Side-chain preferences of a minibinder against PilM

The starting design is a 65-residue minibinder whose two helices lie against a largely helical surface of PilM, a type IV pilus biogenesis protein from Citrobacter. All structures and binding outcomes described here come from prediction, and none has been measured.

Target sequence: MKYTPVLILFALFSYAFLFNLNDDINRTGVENITNETMAFNFLSATKAFDDYYSSHPGISGDVTEIVDYQNWLPKNKSVYMVVANGVGYVFSPATEGVYSVLLEKTGGSSFMGFSDSTWIKTPSGKIPKPSFIGSDYIVYMR

Starting design: SRILRQQLIQILIEISKSLLKALETLAEMEEVAGGETKKTIEEILKIINKIQEIDLKITHKLKNQ

Modelled complex:
Amino acid sequence: MKYTPVLILFALFSYAFLFNLNDDINRTGVENITNETMAFNFLSATKAFDDYYSSHPGISGDVTEIVDYQNWLPKNKSVYMVVANGVGYVFSPATEGVYSVLLEKTGGSSFMGFSDSTWIKTPSGKIPKPSFIGSDYIVYMR
Amino acid sequence: SRILRQQLIQILIEISKSLLKALETLAEMEEVAGGETKKTIEEILKIINKIQEIDLKITHKLKNQ
Repeated sequence: MKYTPVLILFALFSYAFLFNLNDDINRTGVENITNETMAFNFLSATKAFDDYYSSHPGISGDVTEIVDYQNWLPKNKSVYMVVANGVGYVFSPATEGVYSVLLEKTGGSSFMGFSDSTWIKTPSGKIPKPSFIGSDYIVYMR
Repeated sequence: SRILRQQLIQILIEISKSLLKALETLAEMEEVAGGETKKTIEEILKIINKIQEIDLKITHKLKNQ
């Protein structure tokens, strides 16, 4: 049968294509659920900060070690909390992918930003980045 | 095999999605609950959050092999 080599090549190509497609779907799926989980954890930490700051409106400085998370949420060593000049900051290293999820979950809140070398970028504009916040951080400001 | 690893990763992703949905719903319920109900929800949240952490850790290890 003179089409047998062609059929074998088609089968091999189809198998390789389907395997690569499935691998790409899994890679994207792992990235998406990781970003969503990080966003959930960050938002939960911002709620803990809001509760603390509402009870302690005169507080100033680094309160990262003072703010108690919800008893079910493990303390994330990468999340920092600082009150400076009457503004509360919650910030953590993250990708723009995590920031996109935060915006989606908050409906584009101006209280959420993403830092670069100079600015915290928000949906409503950019704000000068405080010296205690590095580049590539998701930032909650209240 | 690589095929079985890919299937396992897909299962773990689906488990993580379900766990995250449960975390989101239970966290909202915890905020409005009181008394023993609130305490029960917090215990469930603690368990589910730990399982989510482990699931993601395993998923990342399998994907990076």

The binder's first helix runs from target F19 past I33 to F40, and its E24 and E31 form salt bridges with target K105 and K47. The second helix returns from the target loop bearing N71 and W72 toward T37 and V30. Each round mutates the reference, meaning the best binder so far.

Round 1 changes L to A at position 56, and the modelled interface deteriorates. The leucine, in the second helix, rests on target T37, whereas alanine finds no steady partner. Binder Q52 and H60 also lose their hydrogen bonds to target T37 and T34, suggesting that a longer side chain supports this whole stretch.

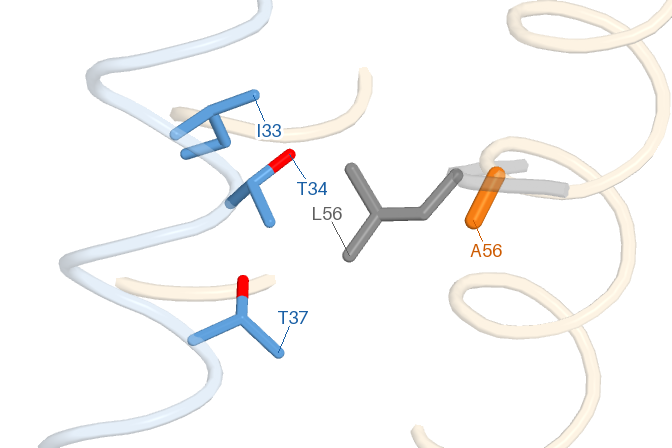
L to A at position 56, with the old side chain gray, the new one orange and target I33, T34 and T37 blue. These views use one predicted model apiece and draw its polar contacts as dashes; some don't hold up in repeat predictions, and the text doesn't count them.

Round 2 combines Q to N at position 6 with K to Y at position 63, and the modelled interaction gets stronger. The shorter amide gives up hydrogen bonds to target D23 and N26. The tyrosine, however, lies against target N26 and R27, where lysine only grazed R27. Its broad ring may outweigh the loss, although neither mutation is tested alone. Both enter the reference.

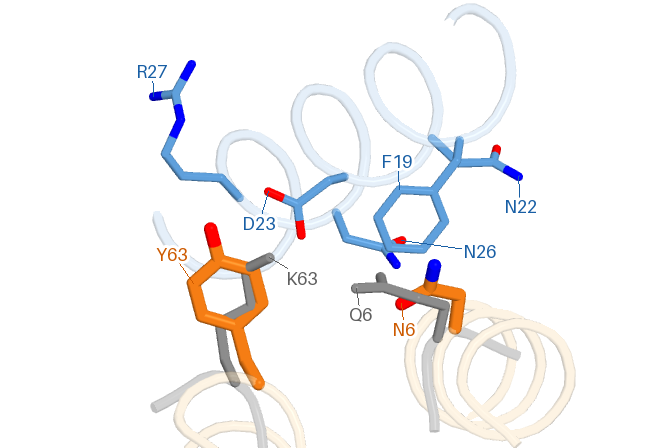
Q to N at position 6 and K to Y at position 63, with target F19, N22, D23, N26 and R27.

With L to F at position 23 in round 3, the modelled interface deteriorates sharply. The ring keeps leucine's contact with target F40 and also reaches W72, but binder L20, a helical turn away, loses target I33 and F40. The added bulk probably disturbs its neighbour's fit.

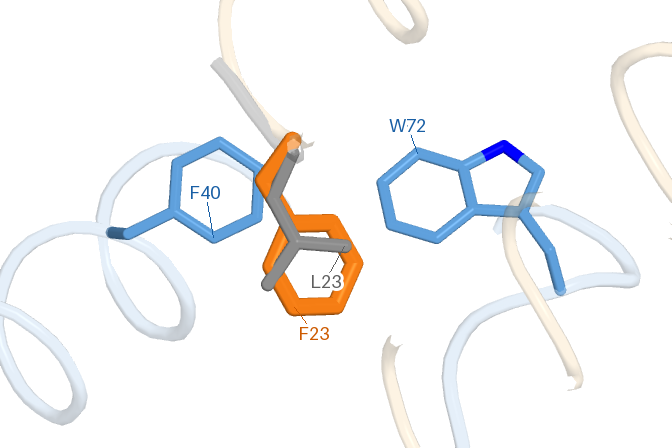
L to F at position 23, beside target F40 and W72.

Round 4 makes two mutations in the first helix, L to F at position 20 and E to I at position 30. The modelled interaction gets much weaker, and the binder can no longer be placed reliably. Binder L20 had been nestled among target I33, E36, T37 and F40, while binder E30 merely brushed target W72. Crowding at position 20 is therefore a plausible but unproven cause.

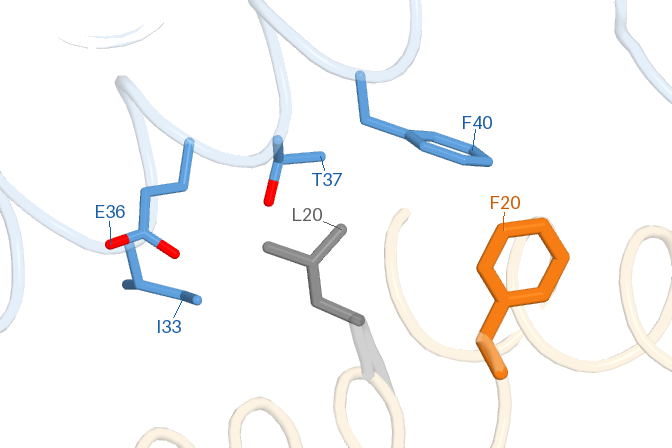
L to F at position 20, laid onto the earlier pose, with target I33, E36, T37 and F40.

Changing I to A at position 3 in round 5 leaves the modelled interface about the same. Neither the reference's isoleucine nor the alanine engages the target steadily, which would explain the indifference. Isoleucine stays.

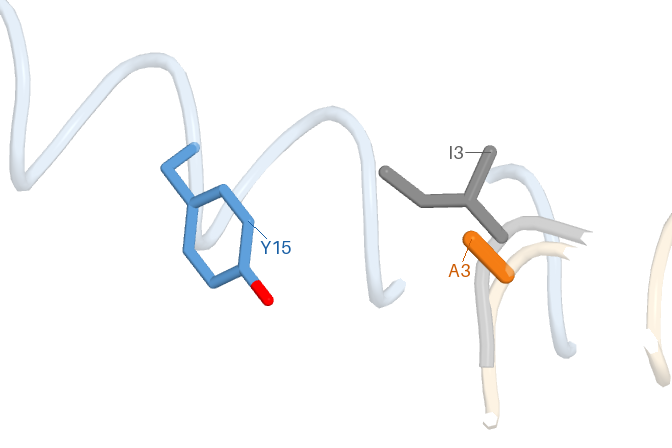
I to A at position 3, near target Y15.

In round 6, N to H at position 49 improves the modelled interface. Asparagine only skims this site from the second helix, but histidine hydrogen-bonds to target N41 and settles against W72, L73 and P74 of the target loop. A flat ring with polar nitrogens seems suited to an amide flanked by nonpolar surface. This variant becomes the reference.

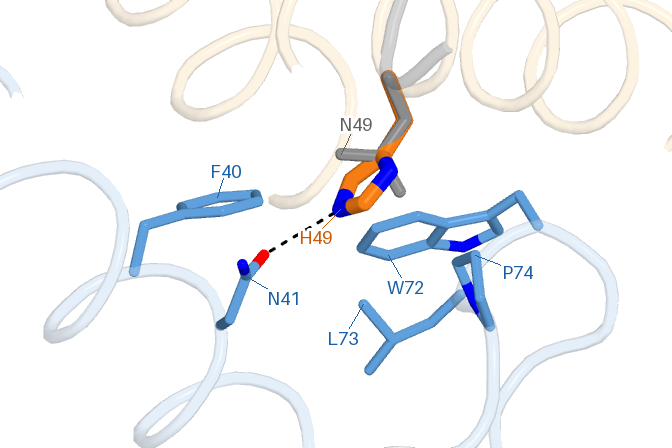
N to H at position 49, with target F40, N41, W72, L73 and P74.

Round 7 tries I to Q at position 9, and the modelled interaction gets weaker. Isoleucine's close contact with target N26 gives way to a hydrogen bond, and binder Y63 loses touch with that same residue. Binder N6 gains hydrogen bonds too, but such bonds compete with water and may not repay the lost nonpolar contact.

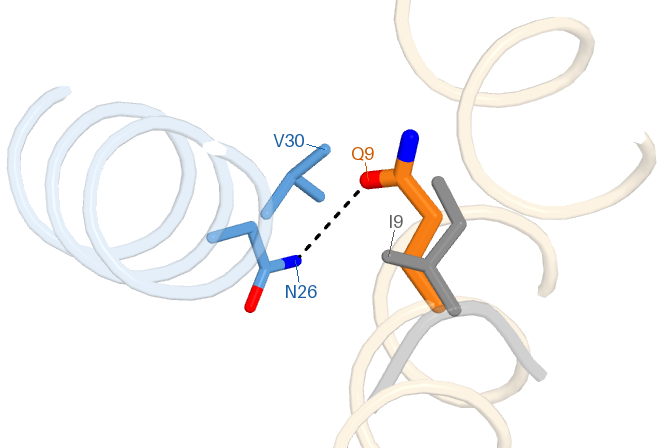
I to Q at position 9, beside target N26 and V30.

After E to Q at position 30 in round 8, the modelled interaction is essentially unchanged. Both side chains just reach target W72, so the charge appears to matter little. The mutation is not kept.

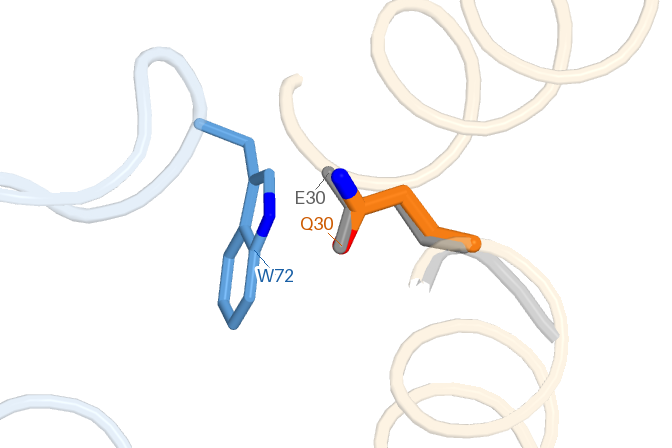
E to Q at position 30, near target W72.

Round 9 brings together I to M at position 9, E to D at position 24 and E to I at position 30, and the modelled interface holds roughly level. Methionine still covers target N26, aspartate keeps the salt bridge to target K105 but loses F40, and isoleucine hardly meets target W72. None is carried forward, but the tolerance of isoleucine here points further toward phenylalanine as the trouble in round 4.

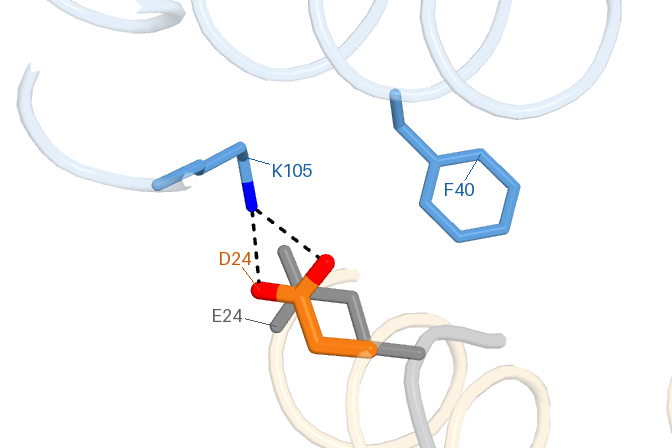
E to D at position 24, with target F40 and K105.

Round 10 pairs E to Q at position 31 with L to H at position 45, and the modelled interaction gets far weaker. Neutral glutamine forfeits the salt bridge to target K47. Histidine keeps leucine's contact with target W72 and adds a hydrogen bond, but binder A27 comes away from that ring. The lost charge, the new polarity beside the tryptophan, or both could be responsible.

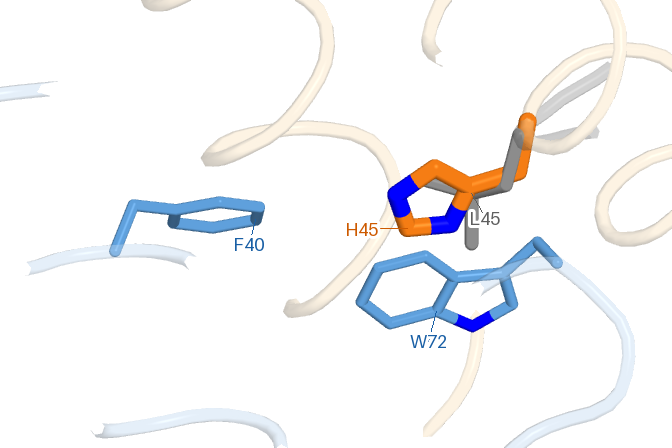
L to H at position 45, beside target F40 and W72.

In round 11, L to Q at position 56 makes little difference to the modelled interface, and leucine is retained. Glutamine loses target I33 but, unlike alanine, still reaches T37. Length thus seems more important here than strictly nonpolar character.

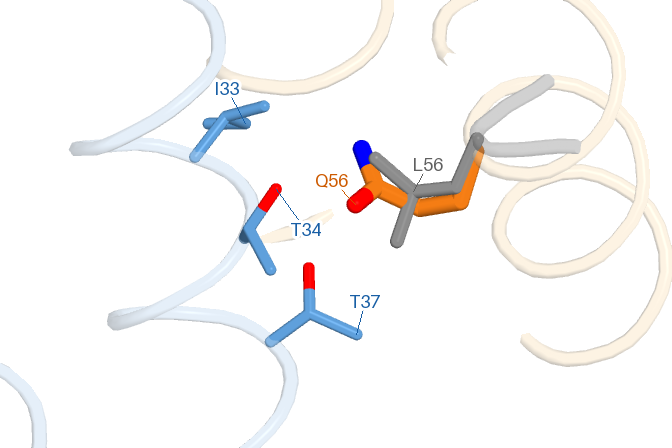
L to Q at position 56, with target I33, T34 and T37.

Round 12 introduces K to W at position 17, A to F at position 27 and H to L at position 60. The modelled interface deteriorates severely. Tryptophan spreads from target I33 onto N32 and E36, and phenylalanine adds target S44 and K47 to alanine's partners, F40 and W72. Leucine cannot make histidine's hydrogen bond to target T34. The blame cannot be apportioned, but touching more residues evidently need not mean a better fit.

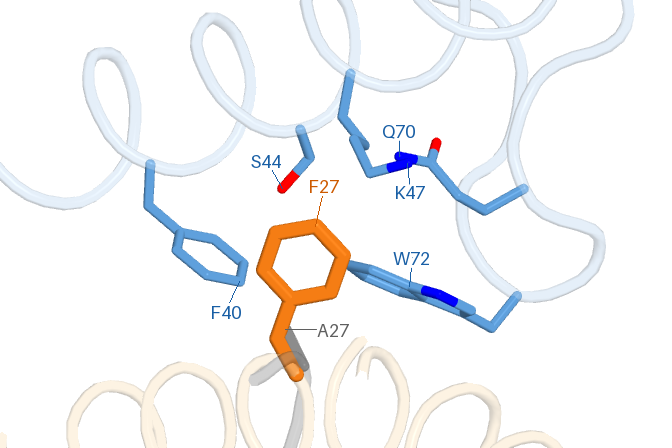
A to F at position 27, among target F40, S44, K47, Q70 and W72.

Round 13 introduces L to I at position 20, E to Y at position 30 and E to D at position 42. The modelled interface improves. Isoleucine keeps target I33 and E36 while releasing F40, and tyrosine lies against target Q70 and W72. Aspartate preserves the hydrogen bond to target N71 and adds one to the backbone of W72. A closer hold on this loop may explain the gain, though no single mutation can be credited. All three join the reference.

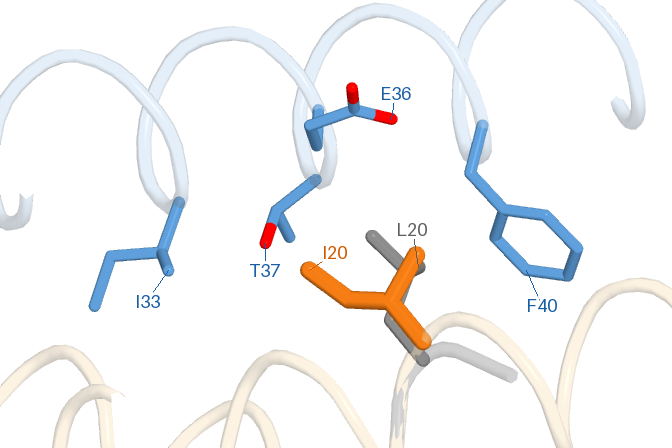
L to I at position 20, among target I33, E36, T37 and F40.

When round 14 changes D to K at position 42, the modelled interaction gets much weaker. Lysine still touches target W72, but the hydrogen bonds to the loop vanish and binder K46 loses target N71. The likely reason is that lysine cannot accept hydrogen bonds as aspartate and glutamate do.

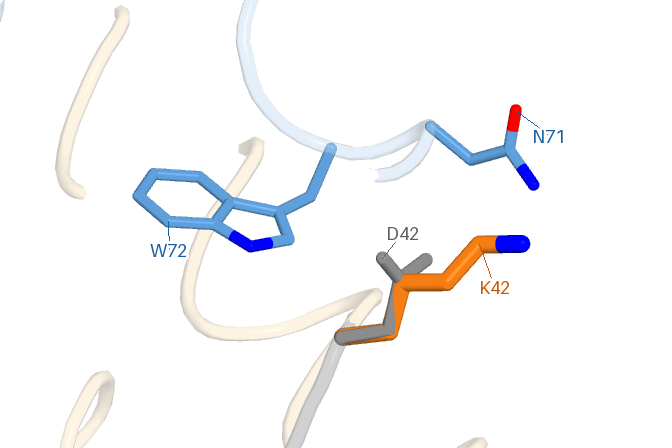
D to K at position 42, beside target N71 and W72.

Round 15 couples R to K at position 2 with L to Y at position 23, and the modelled interface deteriorates greatly. The positions keep their respective partners, target F19 and F40, yet binder H49 loses its hydrogen bond to target N41 and its contact with W72. Together with round 3, this suggests that a ring at position 23 unsettles nearby contacts, although the lysine may contribute.

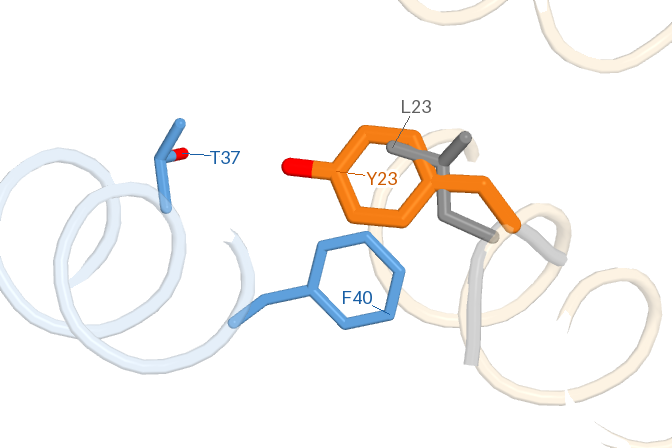
L to Y at position 23, with target T37 and F40.

In round 16, D to E at position 42, H to Q at position 49 and D to S at position 55 together weaken the modelled interaction. Glutamate holds target N71 but misses the W72 backbone, and glutamine retains only target P74. Serine gives up merely a glancing contact with target I33, so the looser hold on the loop is the likelier cause.

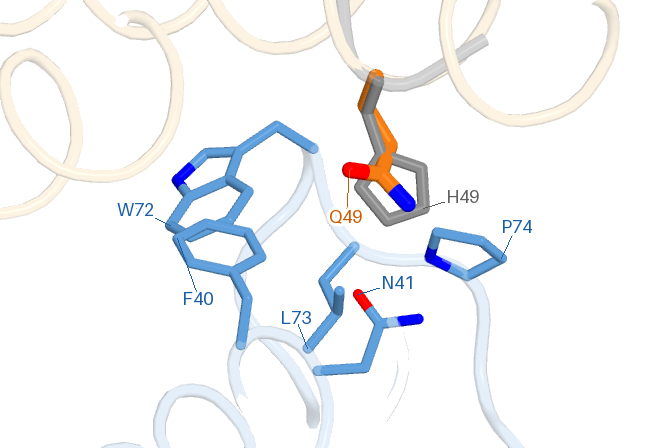
H to Q at position 49, with target F40, N41, W72, L73 and P74.

The best design overall is the reference from round 13, carrying the mutations of rounds 2, 6 and 13. Its modelled interface is confidently predicted and greatly improved over the start.

Final design: SRILRNQLIQILIEISKSLIKALETLAEMYEVAGGETKKTIDEILKIIHKIQEIDLKITHKLYNQ

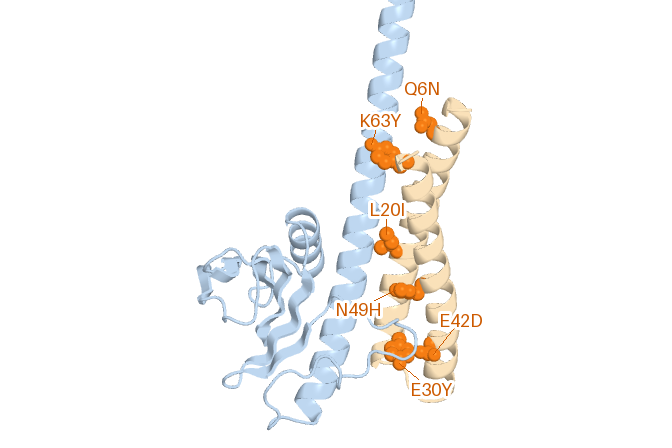
The whole final complex, with the target pale blue, the binder pale orange and side chains that differ from the start as orange spheres.

The predictions favor a binder that closely surrounds the target's W72 loop, with a short hydrogen-bond acceptor at position 42 and histidine at 49. Tyrosine at 30, leucine at 45, an acid at 31 facing target K47, histidine at 60 and tyrosine at 63 also appear useful, although their support comes from combined mutations. Along the target's helical surface, the models prefer nonpolar side chains of moderate size at binder positions 9, 20 and 23, and enough length at 56 to reach target T37. They disfavor aromatic rings at 23, probably at 20 and possibly at 27, as well as lysine at 42 and trading nonpolar contact for a hydrogen bond at 9.